The target is the IIA component of a bacterial fructose-specific phosphotransferase system, part of a relay that couples sugar uptake to phosphorylation.

Target sequence: MIVSEEQLFLNQHLSTKAEVLAFIADKAAEIGITTNSAQVERDLWAREKEYATAVQQLIAIPHAKTEAISEAKLLFIRLVDPIDWESNEGFQAQAIFAILVPASEASQQHLKILSSVAVNLLEEAFQEQILTIQTEHELMNYLKDNLEGELI

Its site combines a helical face, running from Ser107 to Leu122, with neighboring loops that carry Tyr51, Val55 and Phe91 and a polar patch around Arg47 and His63. A 70-residue minibinder lays two helices across this surface.

Starting binder: QNREELKELFNEAMEEIEEEIRELEEALAELEEDDDDDEDEVDELEELIEQKKRLKNFLKGDYKWFLSNQ

The predicted pose of the binder on its target:
Amino acid sequence: MIVSEEQLFLNQHLSTKAEVLAFIADKAAEIGITTNSAQVERDLWAREKEYATAVQQLIAIPHAKTEAISEAKLLFIRLVDPIDWESNEGFQAQAIFAILVPASEASQQHLKILSSVAVNLLEEAFQEQILTIQTEHELMNYLKDNLEGELI
Amino acid sequence: QNREELKELFNEAMEEIEEEIRELEEALAELEEDDDDDEDEVDELEELIEQKKRLKNFLKGDYKWFLSNQ
Repeated sequence: MIVSEEQLFLNQHLSTKAEVLAFIADKAAEIGITTNSAQVERDLWAREKEYATAVQQLIAIPHAKTEAISEAKLLFIRLVDPIDWESNEGFQAQAIFAILVPASEASQQHLKILSSVAVNLLEEAFQEQILTIQTEHELMNYLKDNLEGELI
Repeated sequence: QNREELKELFNEAMEEIEEEIRELEEALAELEEDDDDDEDEVDELEELIEQKKRLKNFLKGDYKWFLSNQ
């Protein structure tokens, strides 16, 4: 499954982009998505250094094409307080979609996940829900209903 | 074959974003021709249009980034 309830992390107290990228890598290892969290973190930074992944105020989509992953995964992190995402626009991040894809067939799965999230972000209702739903279980049901079936 | 499916998904997403941008730009143009328009409403439409354009450029740039690392 590209996303599951164990990949949703609400109410997190992280203060910097670096802490968030490290958190993503650490949680990927903790839940068994990778055995090499250091590589995941490096690959997240490799993408981030091209240009910051804040797509709009409060929303960021950090992502990695990595050899450390065998299946595409989407993690979601929501912070208690928005943080600086170091973009040229000065955007903060509070809702974070982390997309991890295997390096070997990455383009198809990455774009499929990114496009689904992007199309949903066109809707103000989607933006409001990902910032306000209070439990991981409810959020999983919401994402299941709104992201395309091949993702879930 | 999966590459054609990927292209179609990308094009569909881009077309959807572009259509929303066009609709917002038309609404903005109509609003700006009205002498009694609210400056806050104009600013909100302009911000929304820029938000959608940034999303479009992000998706396009990311698509290119992934293709270049094949």

Every structure and binding outcome described here comes from prediction, with no experimental measurement behind it. Each design is made from the current lead, initially this starting sequence, and compared with it.

The first design, Y63Q, replaces a tyrosine in the binder's second helix that rests against target Leu111. Predicted binding is reduced. Glutamine still reaches Leu111, but its polar amide is probably a less suitable cover for a leucine than the broad aromatic ring.

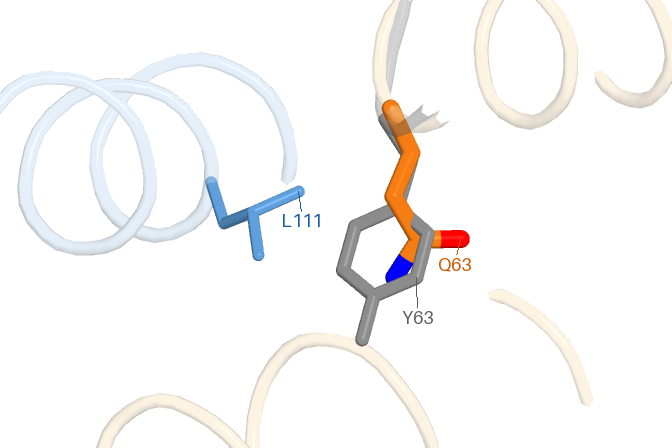
Y63Q beside target Leu111, with the old side chain in gray, the new one in orange and target residues in blue. The close-ups each come from a single predicted structure, whose polar contacts are dashed; the text follows the consensus of the predictions, so the two can differ.

L55Q alters a leucine in the same helix that lies against target Ala118 and Leu122. The design is a much poorer predicted binder, and the model cannot place it reliably on the target. A likely cause is that the amide would have to shed water in a nonpolar patch that offers little hydrogen bonding in return.

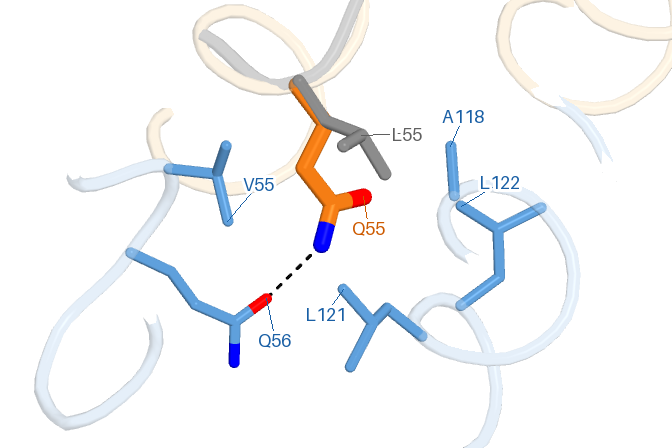
L55Q with target Val55, Gln56, Ala118, Leu121 and Leu122.

N2S+E16G+F58H changes binder Asn2, which grazes target Gln108; Glu16, which lies along target Val119; and Phe58, which sits among target Tyr51, Thr53, Val55 and Leu114. Predicted binding is sharply reduced, leaving no dependable arrangement of the two chains. Glycine may loosen the first helix, and histidine may be too polar for the phenylalanine's pocket, but their effects cannot be separated.

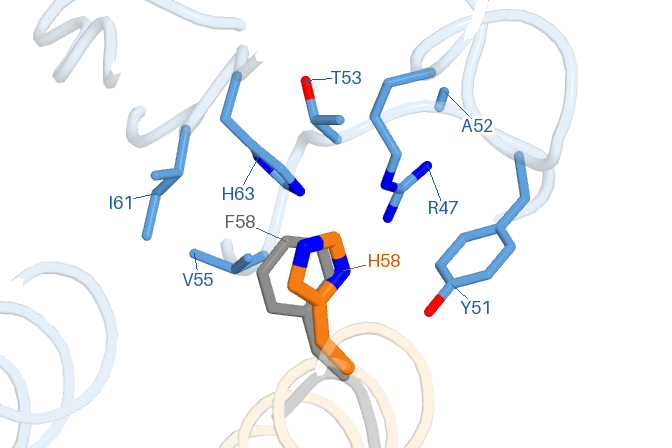
F58H among target Tyr51, Thr53, Val55, Ile61 and His63.

Binder Lys52 touches target Leu122 and forms a hydrogen bond to its backbone. With K52R, predicted binding is essentially unchanged. Arginine makes the same contacts, as suits another long side chain ending in a hydrogen-bond donor. The lead keeps its lysine.

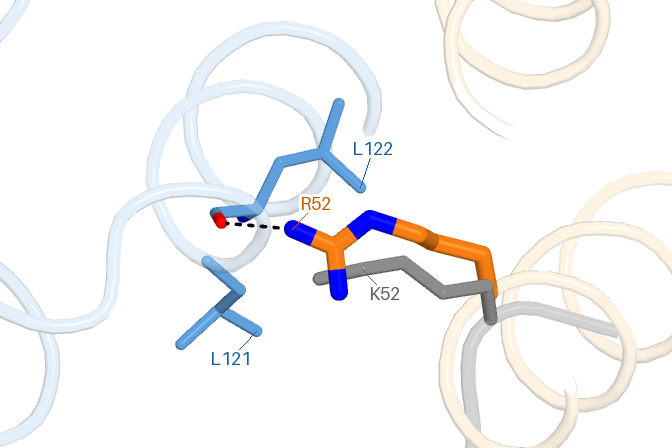
K52R near target Leu121 and Leu122.

F58M changes only the binder ring that lies among target Tyr51, Thr53, Val55 and Leu114. This design is inferior by the score, and its position on the target is uncertain. Methionine is also hydrophobic, so the result suggests that the pocket favors the flat, rigid shape of phenylalanine over a flexible chain.

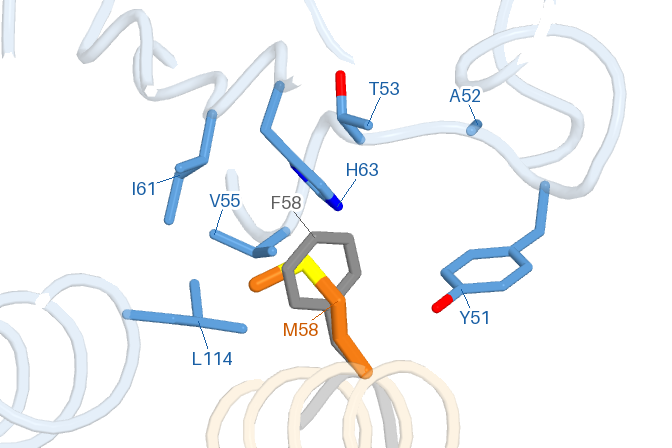
F58M surrounded by target Tyr51, Thr53, Val55, Ile61, His63 and Leu114.

In the binder's first helix, L9I exchanges a leucine touching target Lys112 for its isomer. Predicted binding is improved, and this design becomes the current lead. Ile9 keeps Lys112 and also meets target Gln108 and Leu111, although binder Phe58 loses touch with target Leu114. Branching closer to the backbone appears to put the same hydrophobic bulk where the target helix can make more use of it.

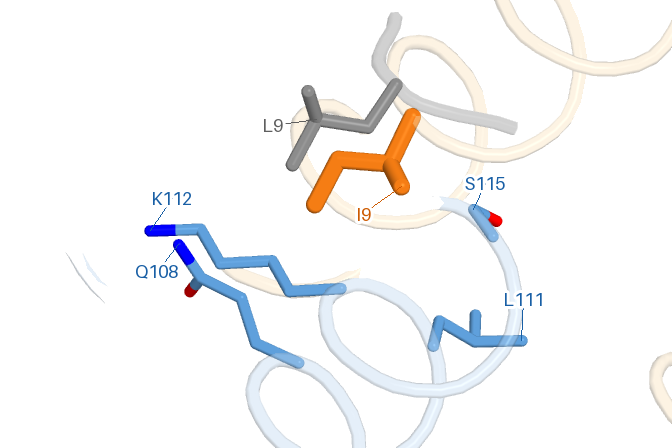
L9I facing target Gln108, Leu111, Lys112 and Ser115.

E16R+E20W+L48M involves binder Glu16, against target Val119; Glu20, against target Leu122 and near the like charge of Glu123; and Leu48, which only brushes target Glu124. The design is level with the lead by the score and is not retained. Arg16 keeps Val119, Trp20 lies over Leu122 and Glu123, and Met48 settles against Glu124. Removing a possible repulsion and adding contact bring no net predicted gain, perhaps because these positions are peripheral or because their effects cancel.

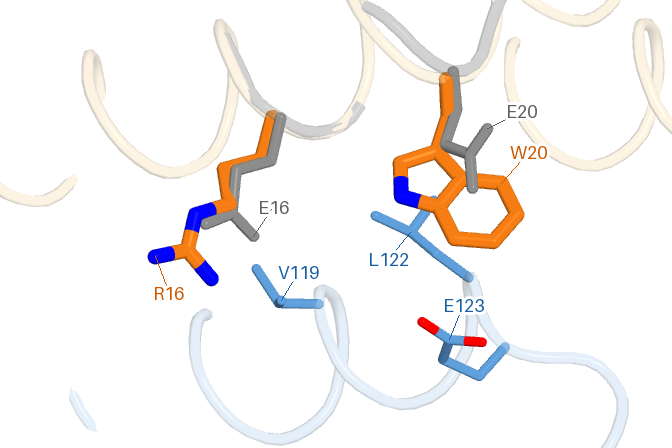
E20W and E16R alongside target Val119, Leu122 and Glu123.

The next design is E5L+L6M+F66V. Binder Glu5 is hydrogen-bonded to target Gln108, Leu6 touches target Ser107, Gln108 and Leu111, and Phe66 touches target Lys65, Ser107 and His110. The result is a poorer predicted binder. Leu5 stays beside Gln108 without the hydrogen bond, Met6 keeps the leucine's partners, and Val66 trades Lys65 for Leu111. The lost hydrogen bond may matter, though no single mutation can be blamed.

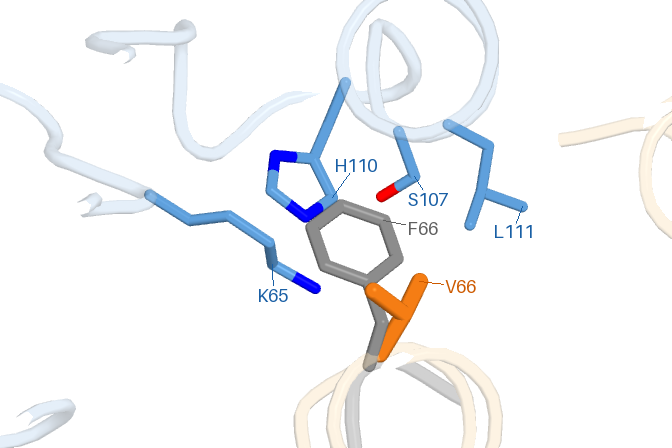
F66V with target Lys65, Ser107, His110 and Leu111.

A13Y puts a large ring where a small binder alanine meets target Ser115. Predicted binding is reduced. Tyr13 spans Ser115 and Val119, and other contacts appear, including a hydrogen bond from binder Gln70 to target Ser107. The added contacts do not explain the loss, although the ring may be too bulky for helices that approach this closely.

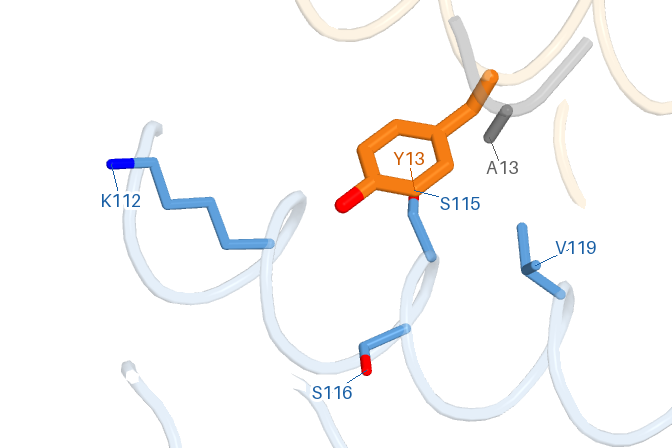
A13Y opposite target Lys112, Ser115, Ser116 and Val119.

F58Y adds a hydroxyl to binder Phe58, which in the current lead touches target Tyr51, Thr53 and Val55. By the score, the design is inferior. Tyrosine keeps these neighbors, reaches target Leu114 and forms a hydrogen bond to the backbone of target Ile61. That bond may not repay the cost of burying the hydroxyl. Taken with the methionine and histidine designs, this points to a pocket that prefers a plain, nonpolar ring.

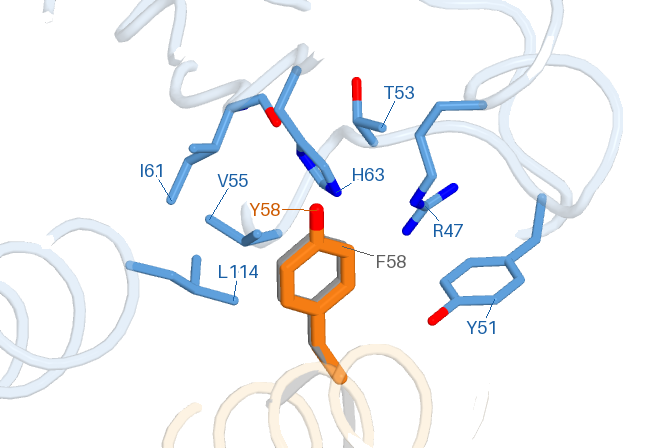
F58Y among target Arg47, Tyr51, Thr53, Val55, Ile61, His63 and Leu114.

L48Q makes a polar residue of the binder leucine that skims target Glu124. Predicted binding stays about the same, and the lead stands. Gln48 has no lasting contact with the target. Unlike the same substitution at binder position 55, this one is tolerated, presumably because the leucine buries little target surface.

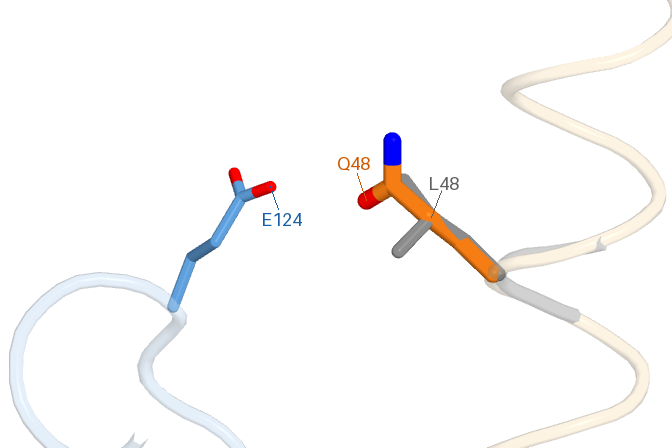
L48Q near target Glu124.

R54H+G61I+D62S reworks the binder's second helix. Arg54 rests on target Phe91, and the Gly61 backbone forms a hydrogen bond to target Tyr51. Asp62 makes a salt bridge with target Arg47, hydrogen bonds to His63 and His110, a backbone hydrogen bond to Tyr51 and contact with Leu114. The design is superior by the score, and all three mutations pass into the current lead.

Binder His54 keeps Phe91, adds target Val55 and forms hydrogen bonds to target Glu89 and the Ala54 backbone. Binder Ile61 lies against Tyr51, while Ser62 gives up the salt bridge but forms hydrogen bonds to Arg47 and His63. Binder Phe58 leaves Tyr51 and now meets target Ile61, His63 and Leu114. Better fit to the loops, or a steadier helix without glycine, could account for the gain, but the credit belongs to the set.

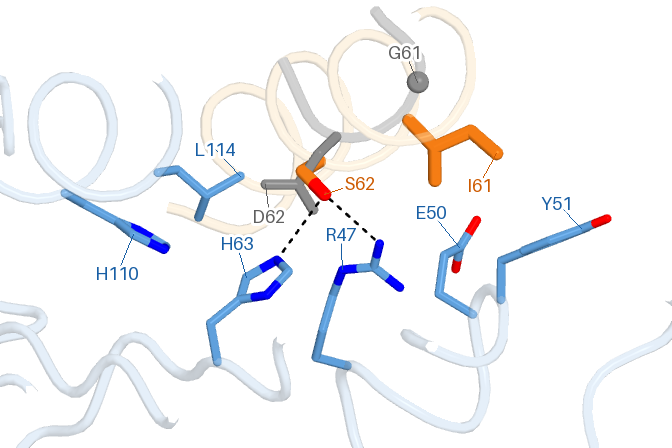
D62S and G61I with target Arg47, Glu50, Tyr51, His63, His110 and Leu114.

H54Y+L55F+S62W enlarges binder His54, which is hydrogen-bonded to target Ala54 and Glu89; Leu55, which touches target Ala118; and Ser62, which is hydrogen-bonded to target Arg47 and His63. Predicted binding is greatly reduced, and no credible model of the complex emerges. The larger rings plausibly crowd the interface and disrupt its hydrogen bonds, though which does most harm is unknown.

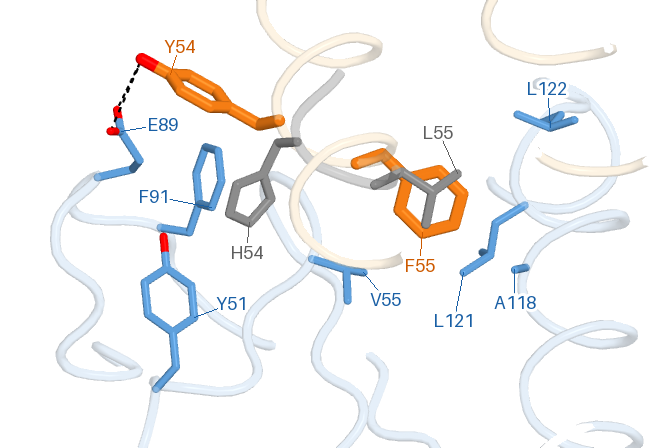
H54Y and L55F near target Tyr51, Val55, Glu89, Phe91, Ala118 and Leu122.

A13T gives a hydroxyl and a little more bulk to the binder alanine facing target Ser115. The design is a comparable predicted binder, so alanine stays. Thr13 forms a hydrogen bond to Ser115, which may merely replace bonds to water. The position seems to accommodate this modest enlargement more readily than a tyrosine.

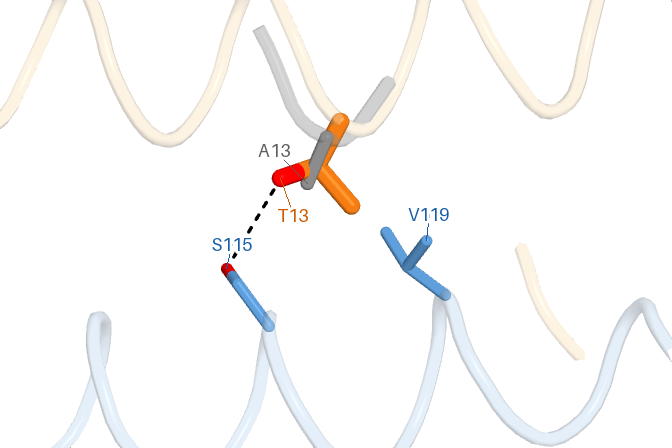
A13T beside target Ser115 and Val119.

F66I replaces binder Phe66, which in this lead touches target Lys65 and His110 and makes a backbone hydrogen bond to Lys65. Predicted binding is greatly improved, and the design takes over as the current lead. Ile66 preserves the hydrogen bond and nestles against target Ser107, His110 and Leu111, while binder Leu6 regains Ser107. A compact, branched side chain probably fits this part of the target helix better than a ring. Valine reached the same three residues in an inferior design, but it is smaller, and it came with other mutations in an earlier lead.

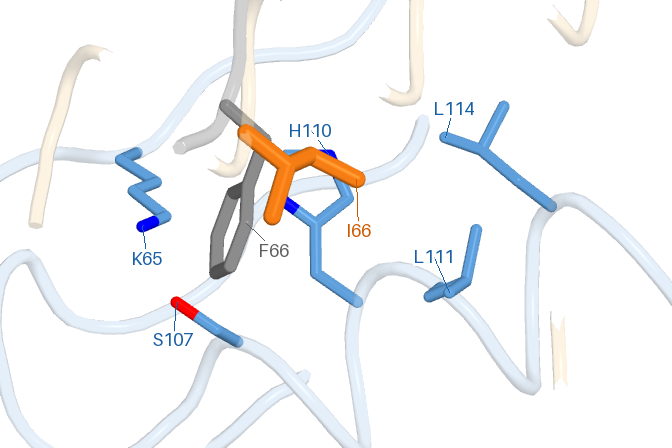
F66I against target Lys65, Ser107, His110, Leu111 and Leu114.

A13V+E20N+E44R changes binder Ala13, now only lightly touching target Ser115 and Val119; Glu20, against target Leu122; and Glu44, which has no persistent target partner. Predicted binding is reduced. Val13 presses on Ser115 and Val119, Asn20 draws away from Leu122, and Arg44 forms a salt bridge with target Glu124. Less cover for Leu122, or the modest helix-forming tendencies of valine and asparagine, might outweigh the new ion pair, but the cause is unresolved.

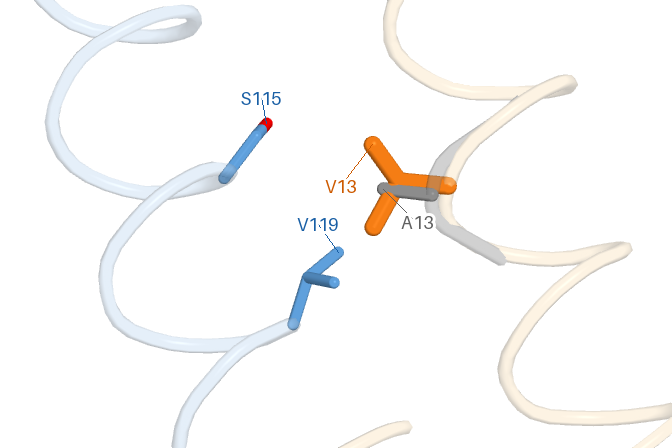
A13V facing target Ser115 and Val119.

The best design overall carries L9I+R54H+G61I+D62S+F66I. It is a far better predicted binder than the starting sequence, and its interface is modelled with confidence.

Final binder: QNREELKEIFNEAMEEIEEEIRELEEALAELEEDDDDDEDEVDELEELIEQKKHLKNFLKISYKWILSNQ

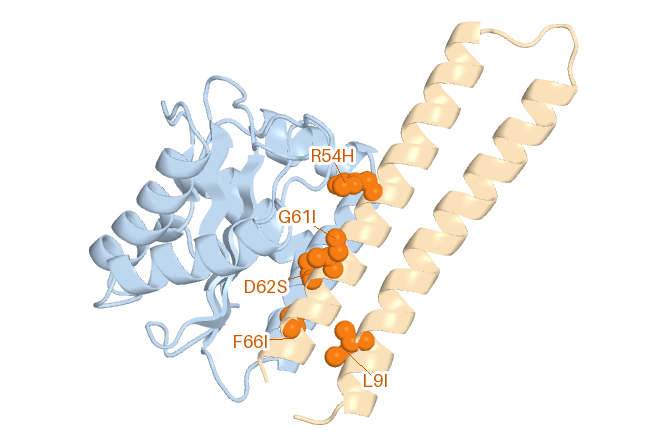
The final complex, with the target in pale blue, the binder in pale orange and side chains that differ from the start as orange spheres.

For this target, the predictions favor a hydrophobic center of well-matched shapes. Binder position 58 prefers phenylalanine, set among target Thr53, Val55, Ile61 and Leu114, and position 55 is well served by leucine against target Val55, Ala118 and Leu122. Around target Leu111, the predictions favor isoleucine at binder positions 9 and 66 and tyrosine over glutamine at 63, with Leu6 completing the cluster. Toward the loops and the polar patch, they favor the binder's His54, Ile61 and Ser62 as a group, placing hydrogen-bonding side chains by target Glu89, Arg47 and His63 and a nonpolar one on Tyr51.

The predictions argue against polar replacements at binder positions 55, 58 and 63, a flexible chain at 58, a large ring at 13, and aromatic enlargement of 54, 55 and 62 together. There is more freedom at 48 and 52, and either alanine or threonine serves at 13. An extra hydrogen bond or salt bridge does not by itself ensure better predicted binding, and the clearest gains from single mutations come from fitting branched hydrophobic side chains around target Leu111.